Substitutions in a minibinder against an Aspergillus COQ10 START domain protein

The target is the coenzyme Q-binding protein COQ10 START domain-containing protein from Aspergillus.

Target sequence: MTAPTPKSALSMMPTPNIPASEAVGHCQSVAIIDAPIQEVWDTLMDTSTWPLWNRFVPAVTIREQPGSEGGDLSPVIQAGTKMTYHVNMKPTTSSQPQGSQARNDTPLVVTEYDPPSDDKKSGRVVWILDAQAQGRIMSSLLAAERVHEFVEVDILDAQGQLRRGTEVRNWEAQNGVLAYVVRWMVGAQLEECFEVWLQDLKEYVEKKKTTRE

Starting binder sequence: EDLIVSLRIEDGEYHFSIYYDENGRRRYDYYRFRDREEFIDFYRRFAREHRIDPEPFLRVLER

Folding the sequences together gives this model.
Amino acid sequence: MTAPTPKSALSMMPTPNIPASEAVGHCQSVAIIDAPIQEVWDTLMDTSTWPLWNRFVPAVTIREQPGSEGGDLSPVIQAGTKMTYHVNMKPTTSSQPQGSQARNDTPLVVTEYDPPSDDKKSGRVVWILDAQAQGRIMSSLLAAERVHEFVEVDILDAQGQLRRGTEVRNWEAQNGVLAYVVRWMVGAQLEECFEVWLQDLKEYVEKKKTTRE
Amino acid sequence: EDLIVSLRIEDGEYHFSIYYDENGRRRYDYYRFRDREEFIDFYRRFAREHRIDPEPFLRVLER
């Protein structure tokens, strides 16, 4: 009897509009977070928390939200939110998620928004490059879709303690002729950034939980 | 050794993940089983090899 062969973490998972066979670039990360799924979701969706923990994207500008006709934009990501991430491509050269000068502004729009609830122990959010904000030329050259999935799991830690926690899976697929340039120039750096993203979220959420206790 | 494992049961499938650090990098191995007994046999072997008490996770299967 042979043991099953392990699969790589996300194994080039597709995004809604970029199947794995068409993806030029692909980045992924996963984390196990010892906290309730709603707290993990709420922390990620609340961009006002990001300067406190997020070395990869320390700041966000919310540009537009459906139903906010009076200009009262929320820092909380919602369905259809348009936002610009102020991306720090060198998150490991800073000891804290503050004031990085190595910024790349990335305009995004939320295309899927499926929060967890008391009855649903999973969540999903998808955002893509905002074609309107990028302009016609750039949007014809580069597409990117990023998925976060949140799932409640049973965890057995190194001390043998059984807990309920949250698995967060995060991946992005990229396509278009400029995706080859992105992959060639910054592919490994971007993979590191995706790992930092989830590790920073994990540490912040877990530390906040410990402080309340 | 800071080994963390997780289990999720969904649609009759067993999703088992192993999280560990290797050479300063966070590593992740994922297994999917469609048969309960195949998962149990695998997990008992895995637990023995890593000197983990298998009963906490086996009790999850009984819920």
């Amino acid at each position: 009897m042979t043991a099953p062969t392990p699969k790589s973490a996300l194994s080039m998972m597709p995004t809604p509009n970029i199947p794995a066979s068409e993806a030029v670039g692909h980045c992924q990360s996963v984390a196990i977070i010892d906290a309730p799924i709603q707290e993990v979701w709420d922390t990620l969706m609340d961009t006002s928390t990001w300067p406190l923990w997020n070395r990869f994207v320390p700041a966000v500008t919310i540009r537009e939200q459906p139903g906010s006709e009076g200009g009262d934009l929320s820092p909380v990501i919602q369905a259809g939110t348009k936002m610009t991430y102020h991306v720090n491509m060198k998150p490991t050269t800073s000891s804290q998620p503050q004031g990085s000068q190595a910024r790349n502004d990335t305009p995004l729009v939320v295309t899927e928004y499926d929060p967890p609830s008391d009855d649903k122990k999973s969540g999903r959010v998808v955002w893509i490059l905002d074609a309107q904000a990028q302009g016609r030329i750039m949007s014809s050259l580069l597409a990117a879709e990023r998925v976060h999935e949140f799932v409640e799991v049973d965890i057995l830690d190194a001390q043998g303690q059984l807990r309920r926690g949250t698995e967060v899976r995060n991946w992005e697929a990229q396509n278009g002729v400029l995706a080859y340039v992105v992959r060639w120039m910054v592919g490994a750096q971007l993979e590191e950034c995706f790992e930092v993203w989830l590790q920073d979220l994990k540490e912040y959420v877990e530390k906040k939980k410990t402080t309340r206790e | 050794e800071d080994l963390i494992v997780s289990l999720r049961i969904e649609d009759g499938e067993y999703h088992f993940s192993i999280y560990y650090d290797e050479n300063g990098r966070r590593r992740y191995d994922y297994y999917r089983f469609r048969d309960r007994e195949e998962f149990i046999d695998f997990y008992r072997r895995f637990a023995r090899e890593h000197r983990i008490d298998p009963e906490p996770f086996l009790r999850v299967l009984e819920r």

All structures and effects on binding described here are a prediction model's estimates, and none has been measured.

(1) Glu1Ala scores about level with the starting sequence, which remains the parent. Glu1, at the binder's loop terminus, has no stable target contact, and alanine only grazes target Ala158. Elsewhere, binder Arg63 gains a salt bridge to target Asp154 but also approaches the like-charged Arg164.

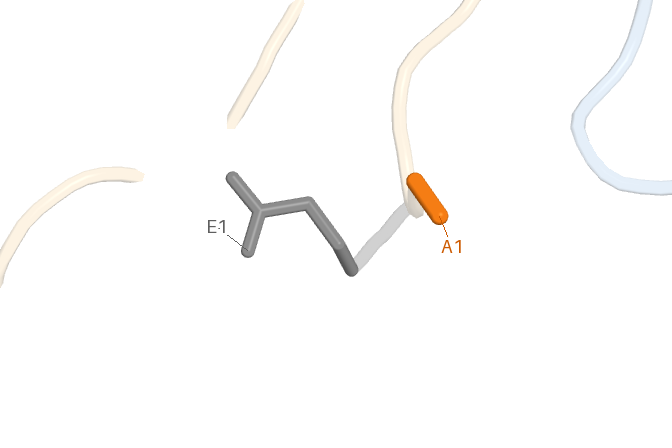
Glu1Ala, with the old binder overlaid on the new pose and no target residue near enough to draw; close-ups show old side chains in gray, new ones in orange and target residues in blue. Each close-up shows one of several predicted models, with close polar atoms joined by dashes; the discussion ignores those that don't recur across predictions.

(2) Tyr31Ile/Arg45Trp scores below the parent sequence. Tyr31, on the binder's third strand, lies against target Pro4 and Pro6, whereas isoleucine reaches only Pro6, and binder Phe33 also loses Pro4. Trp45, in the first helix, adds a contact with target Ala3. Aromatic rings stack well on proline, so the lost packing may outweigh this gain.

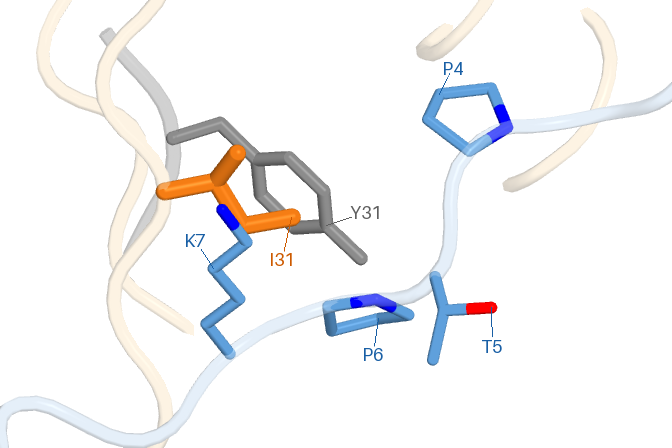
Tyr31Ile beside target Pro4, Thr5, Pro6 and Lys7.

(3) With Leu3Phe, the mutant falls below the parent sequence. Leucine in this binder loop brushes target residues Leu156 to Ala158, while phenylalanine rests on Ala158 and forms a backbone hydrogen bond with it. Other contacts appear too, but binder Pro56 leaves target Leu156, a possible cost of accommodating the ring.

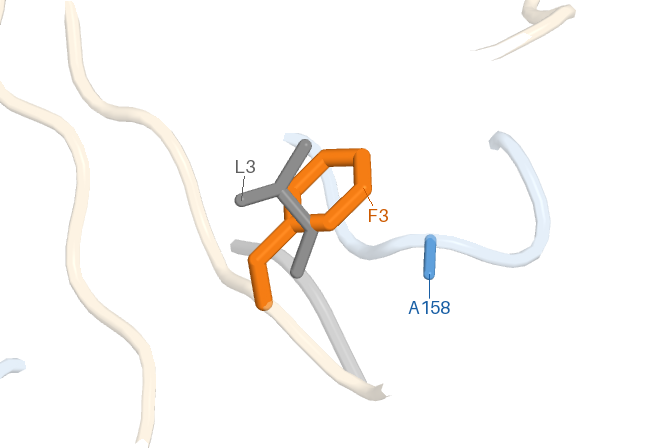
Leu3Phe next to target Ala158.

(4) Tyr28Trp scores above the parent sequence and is carried forward. On the third strand, tryptophan keeps tyrosine's contacts with target Ala9 and Val30 and extends to Arg169. Its broader ring probably helps by covering both nonpolar surface and the arginine side chain. Binder Tyr19 also settles against target Glu167, although Tyr31 loses target Pro4.

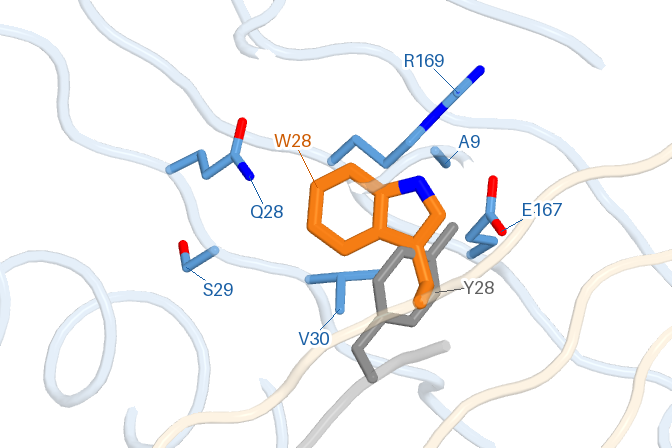
Tyr28Trp among target Ala9, Gln28, Ser29, Val30, Glu167 and Arg169.

(5) Tyr19Ile/Tyr30Glu comes in below the parent sequence. Tyr19, on the second strand, covers target Val30, Ile32 and Glu167 and hydrogen-bonds to the glutamate; isoleucine retains only Ile32. Replacing the loosely engaged Tyr30, glutamate forms a salt bridge with target Arg169 and a backbone hydrogen bond with Lys7. However, binder Trp28 shifts off Arg169, and binder Arg25 loses its salt bridge to target Glu195. The new charge pair apparently cannot offset these losses.

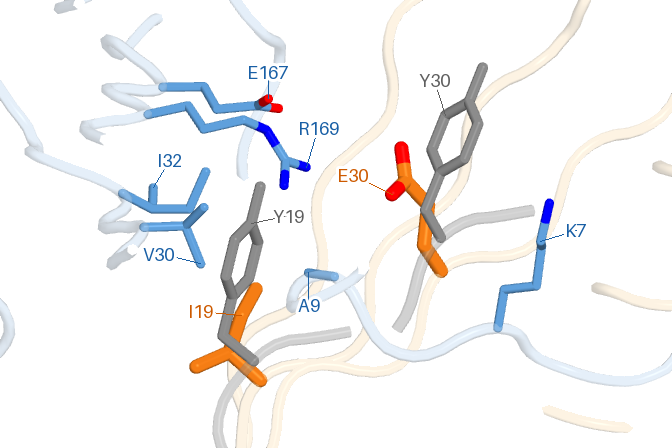
Tyr19Ile/Tyr30Glu with target Lys7, Ala9, Val30, Ile32, Glu167 and Arg169.

(6) Arg27Thr also scores below the parent sequence. This third-strand arginine leans on target Leu10, a contact that threonine does not keep, and binder Tyr19 stops packing against target Glu167. Arginine's long aliphatic stem seems to supply useful reach.

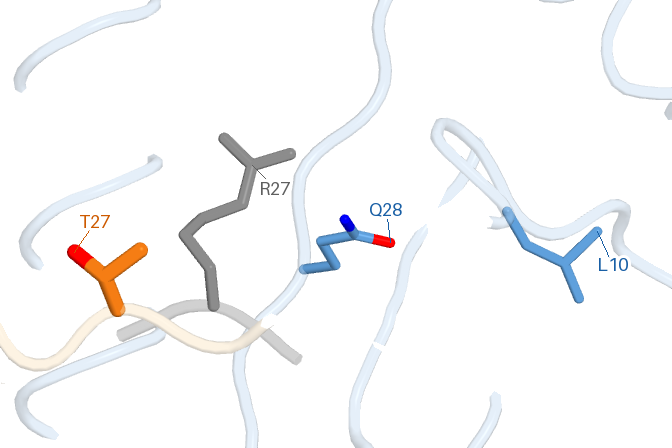
Arg27Thr near target Leu10 and Gln28.

(7) Ser17His/Tyr31Leu drops far below the parent sequence. In the parent, Ser17 on the second strand lightly meets target Glu167, and Tyr31 sits on target Pro6. The mutant cannot be placed reliably on the target, so its contacts offer no explanation.

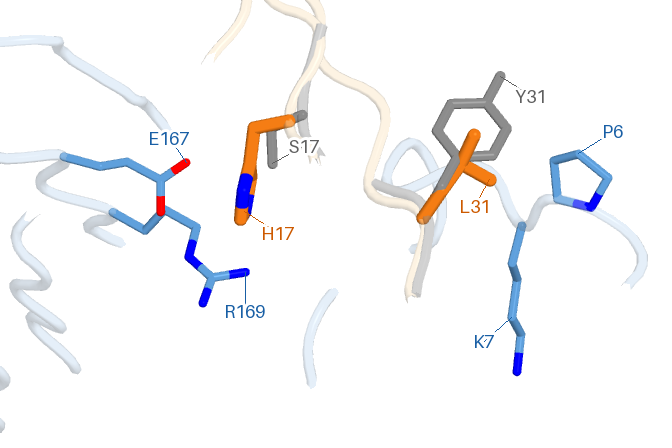
Ser17His/Tyr31Leu overlaid on the parent's pose, with target Pro6, Lys7, Glu167 and Arg169.

(8) Ser17His/Glu38Met likewise scores far below the parent sequence. Histidine skims target Glu167, as serine does, and also Arg169, which binder Trp28 no longer covers. In the first helix, methionine exchanges glutamate's faint contacts with target Met1 and Pro4 for one with Thr2. Because this mutant and the previous one share His17, crowding near Arg169 is a plausible cause, though the substitution is not isolated.

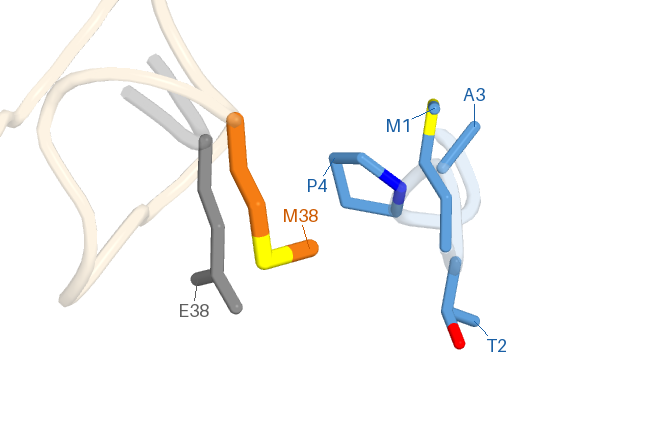
Glu38Met beside target Met1, Thr2, Ala3 and Pro4.

(9) Leu7Met/Trp28Phe lands far below the parent sequence. Met7 preserves the first strand's backbone hydrogen bond to target Asp154. Phe28 keeps target Val30 but trades Ala9 and Arg169 for Leu10 and Glu167. The smaller ring may fit less well, although methionine could also disturb the binder's own packing.

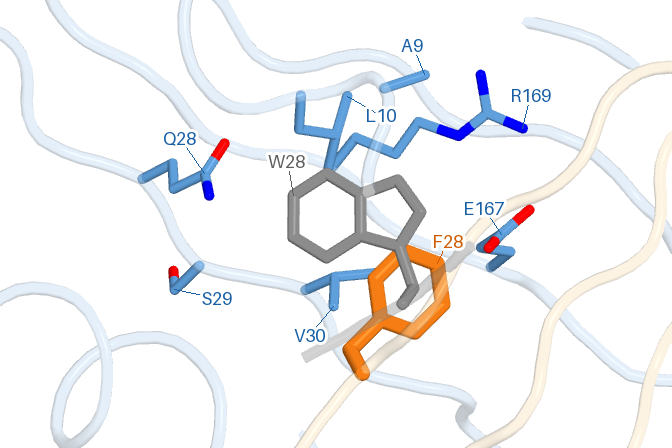
Trp28Phe among target Ala9, Leu10, Gln28, Ser29, Val30, Glu167 and Arg169.

(10) Val5Leu/Arg8Phe scores above the parent sequence and replaces it. Both positions are on the first strand. Like valine, Leu5 packs against target Leu156 and pairs with its backbone. Phe8 takes over arginine's contacts with target Val151 and Val153, a nonpolar patch that should suit an uncharged ring, particularly with the positive Arg169 nearby. Binder Ser6 gains a hydrogen bond to target Glu167, while binder Asp29 and Tyr31 pick up target Pro6 and Pro4, respectively.

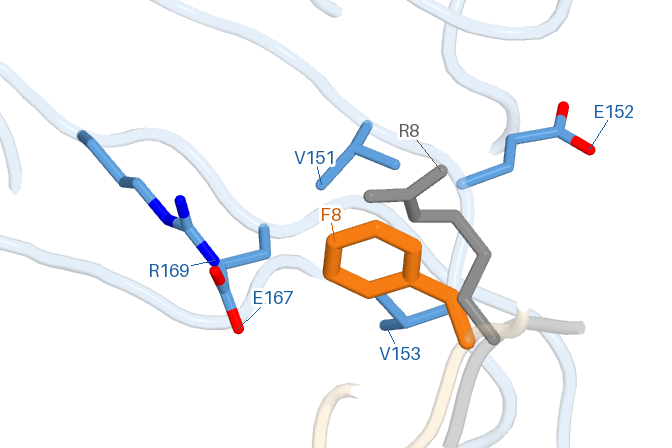
Arg8Phe with target Val151, Glu152, Val153, Glu167 and Arg169.

(11) The reversion Leu5Val scores below the parent sequence, so leucine makes a contribution of its own. Valine maintains both the packing and the backbone bond with target Leu156, but binder Pro56 loses that residue. The longer leucine may better complete the hydrophobic cluster around it.

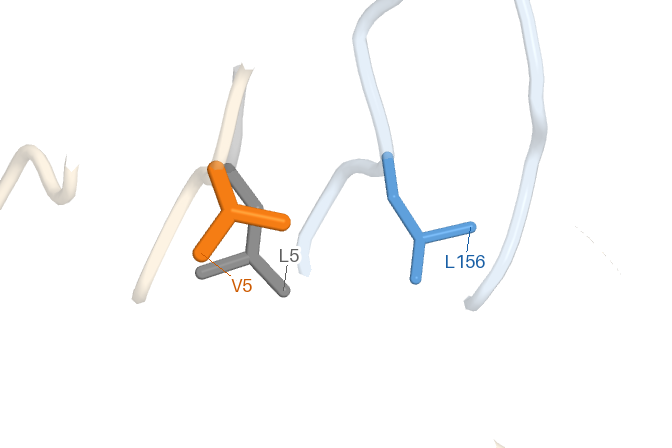
Leu5Val against target Leu156.

(12) For Leu7Val/Glu38Gln, the score is far below that of the parent sequence. Val7 keeps the backbone bond to target Asp154, and neither residue at position 38 contacts the target consistently. Yet binder Tyr19, Asp29 and Phe42 lose packing against target Glu167, Pro6 and Ala3, respectively. Such scattered losses suggest a change in the binder's fold or seating, which either substitution could cause.

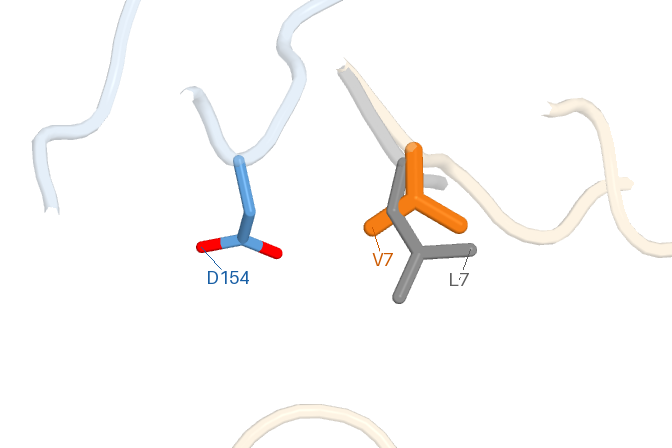
Leu7Val next to target Asp154.

(13) Arg32Lys leaves the score essentially unchanged and is not retained. Neither side chain at this third-strand position engages the target steadily, consistent with a neutral exchange of positive residues.

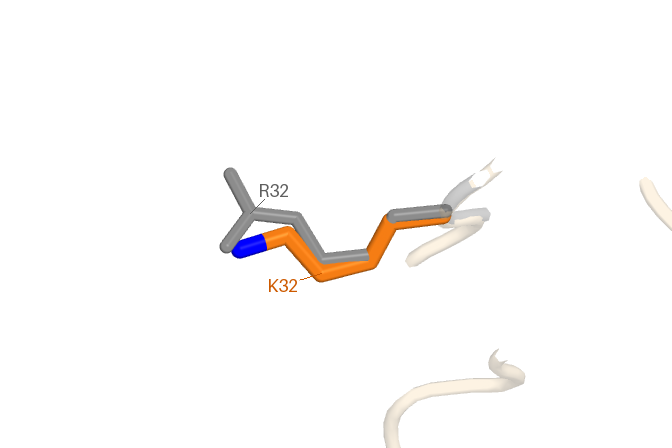
Arg32Lys, with no target residue close enough to draw.

(14) Tyr19Phe/Arg32Val scores above the parent sequence and is carried forward. Phe19 still covers target Val30, Ile32 and Glu167, so tyrosine's hydrogen bond appears dispensable. Unlike arginine, Val32 packs against target Lys7; valine favors strands and removes a positive charge near that lysine. Binder Trp28 also reaches target Met13, and binder Tyr30 packs against and hydrogen-bonds to target Arg169. The two substitutions' contributions cannot be separated.

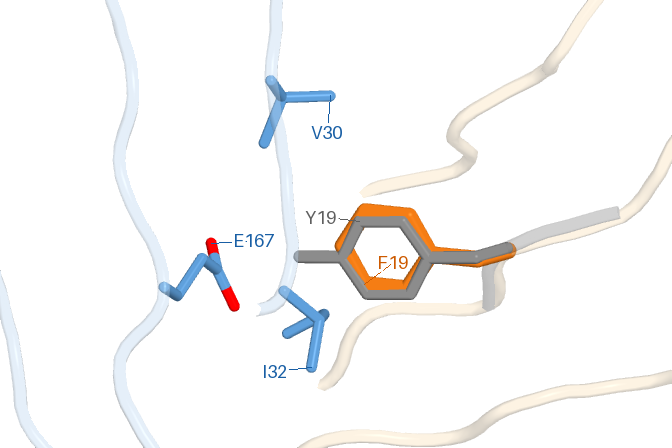
Tyr19Phe with target Val30, Ile32 and Glu167.

(15) Glu1Asp/Trp28Arg scores below the parent sequence. Asp1 gives up only a marginal contact with target Ala158. Arg28 keeps target Val30 and forms a salt bridge with Glu167, but abandons tryptophan's contacts with Ser8, Met13 and Arg169. Binder Tyr30 also loses Arg169, and Phe19 loses Glu167. Position 28 is the likelier cause, with a charge pair replacing broad aromatic packing.

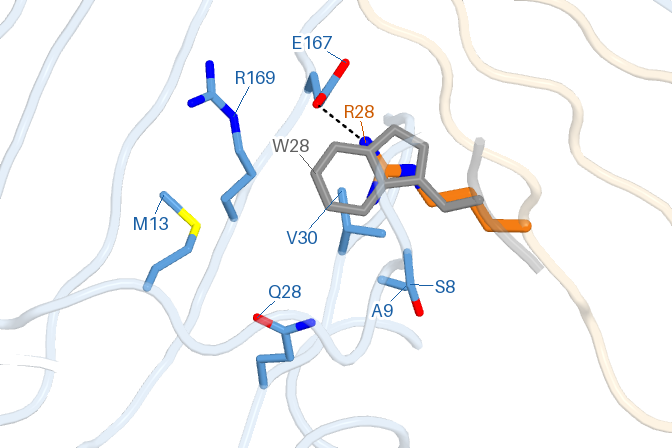
Trp28Arg among target Ser8, Ala9, Met13, Gln28, Val30, Glu167 and Arg169.

The best design overall is mutant 14, which carries Val5Leu/Arg8Phe/Tyr19Phe/Tyr28Trp/Arg32Val. It scores far above the starting sequence, and its interface is predicted with confidence.

Final binder sequence: EDLILSLFIEDGEYHFSIFYDENGRRRWDYYVFRDREEFIDFYRRFAREHRIDPEPFLRVLER

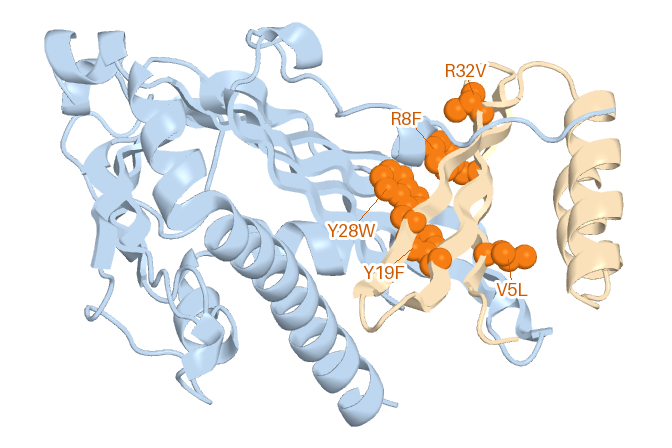
The final complex, with the target in pale blue, the binder in pale orange and side chains that differ from the start as orange spheres.

The predictions favor a binder anchored by backbone pairing at two sites: binder Leu3, Leu5 and Leu7 with target Ala158, Leu156 and Asp154, and binder Tyr30 with target Lys7. Around the first site, they favor leucine over valine at position 5, with Pro56, Phe57 and Val60 of the second helix covering the region of target Leu156 and Leu162. Around the second, the best design places aromatic Tyr31, Phe33 and Phe42 on the target's proline-rich N-terminal loop and a compact Val32 against its Lys7.

The target's sheet appears to prefer aromatic side chains: Phe8 on target Val151 and Val153, Phe19 on target Val30 and Ile32, and, most clearly, Trp28 spanning target Val30 and Arg169. Polar support comes from binder Ser6, Arg25 and Arg63, which pair with target Glu167, Glu195 and Asp154, respectively.

The predictions argue against phenylalanine at binder position 3 and threonine in place of the long Arg27. More tentatively, since the evidence comes from double mutants, they disfavor histidine at 17, replacing Leu7 or Glu38, aliphatic residues at 19 or 31, and trading the rings at 28 or 30 for salt bridges.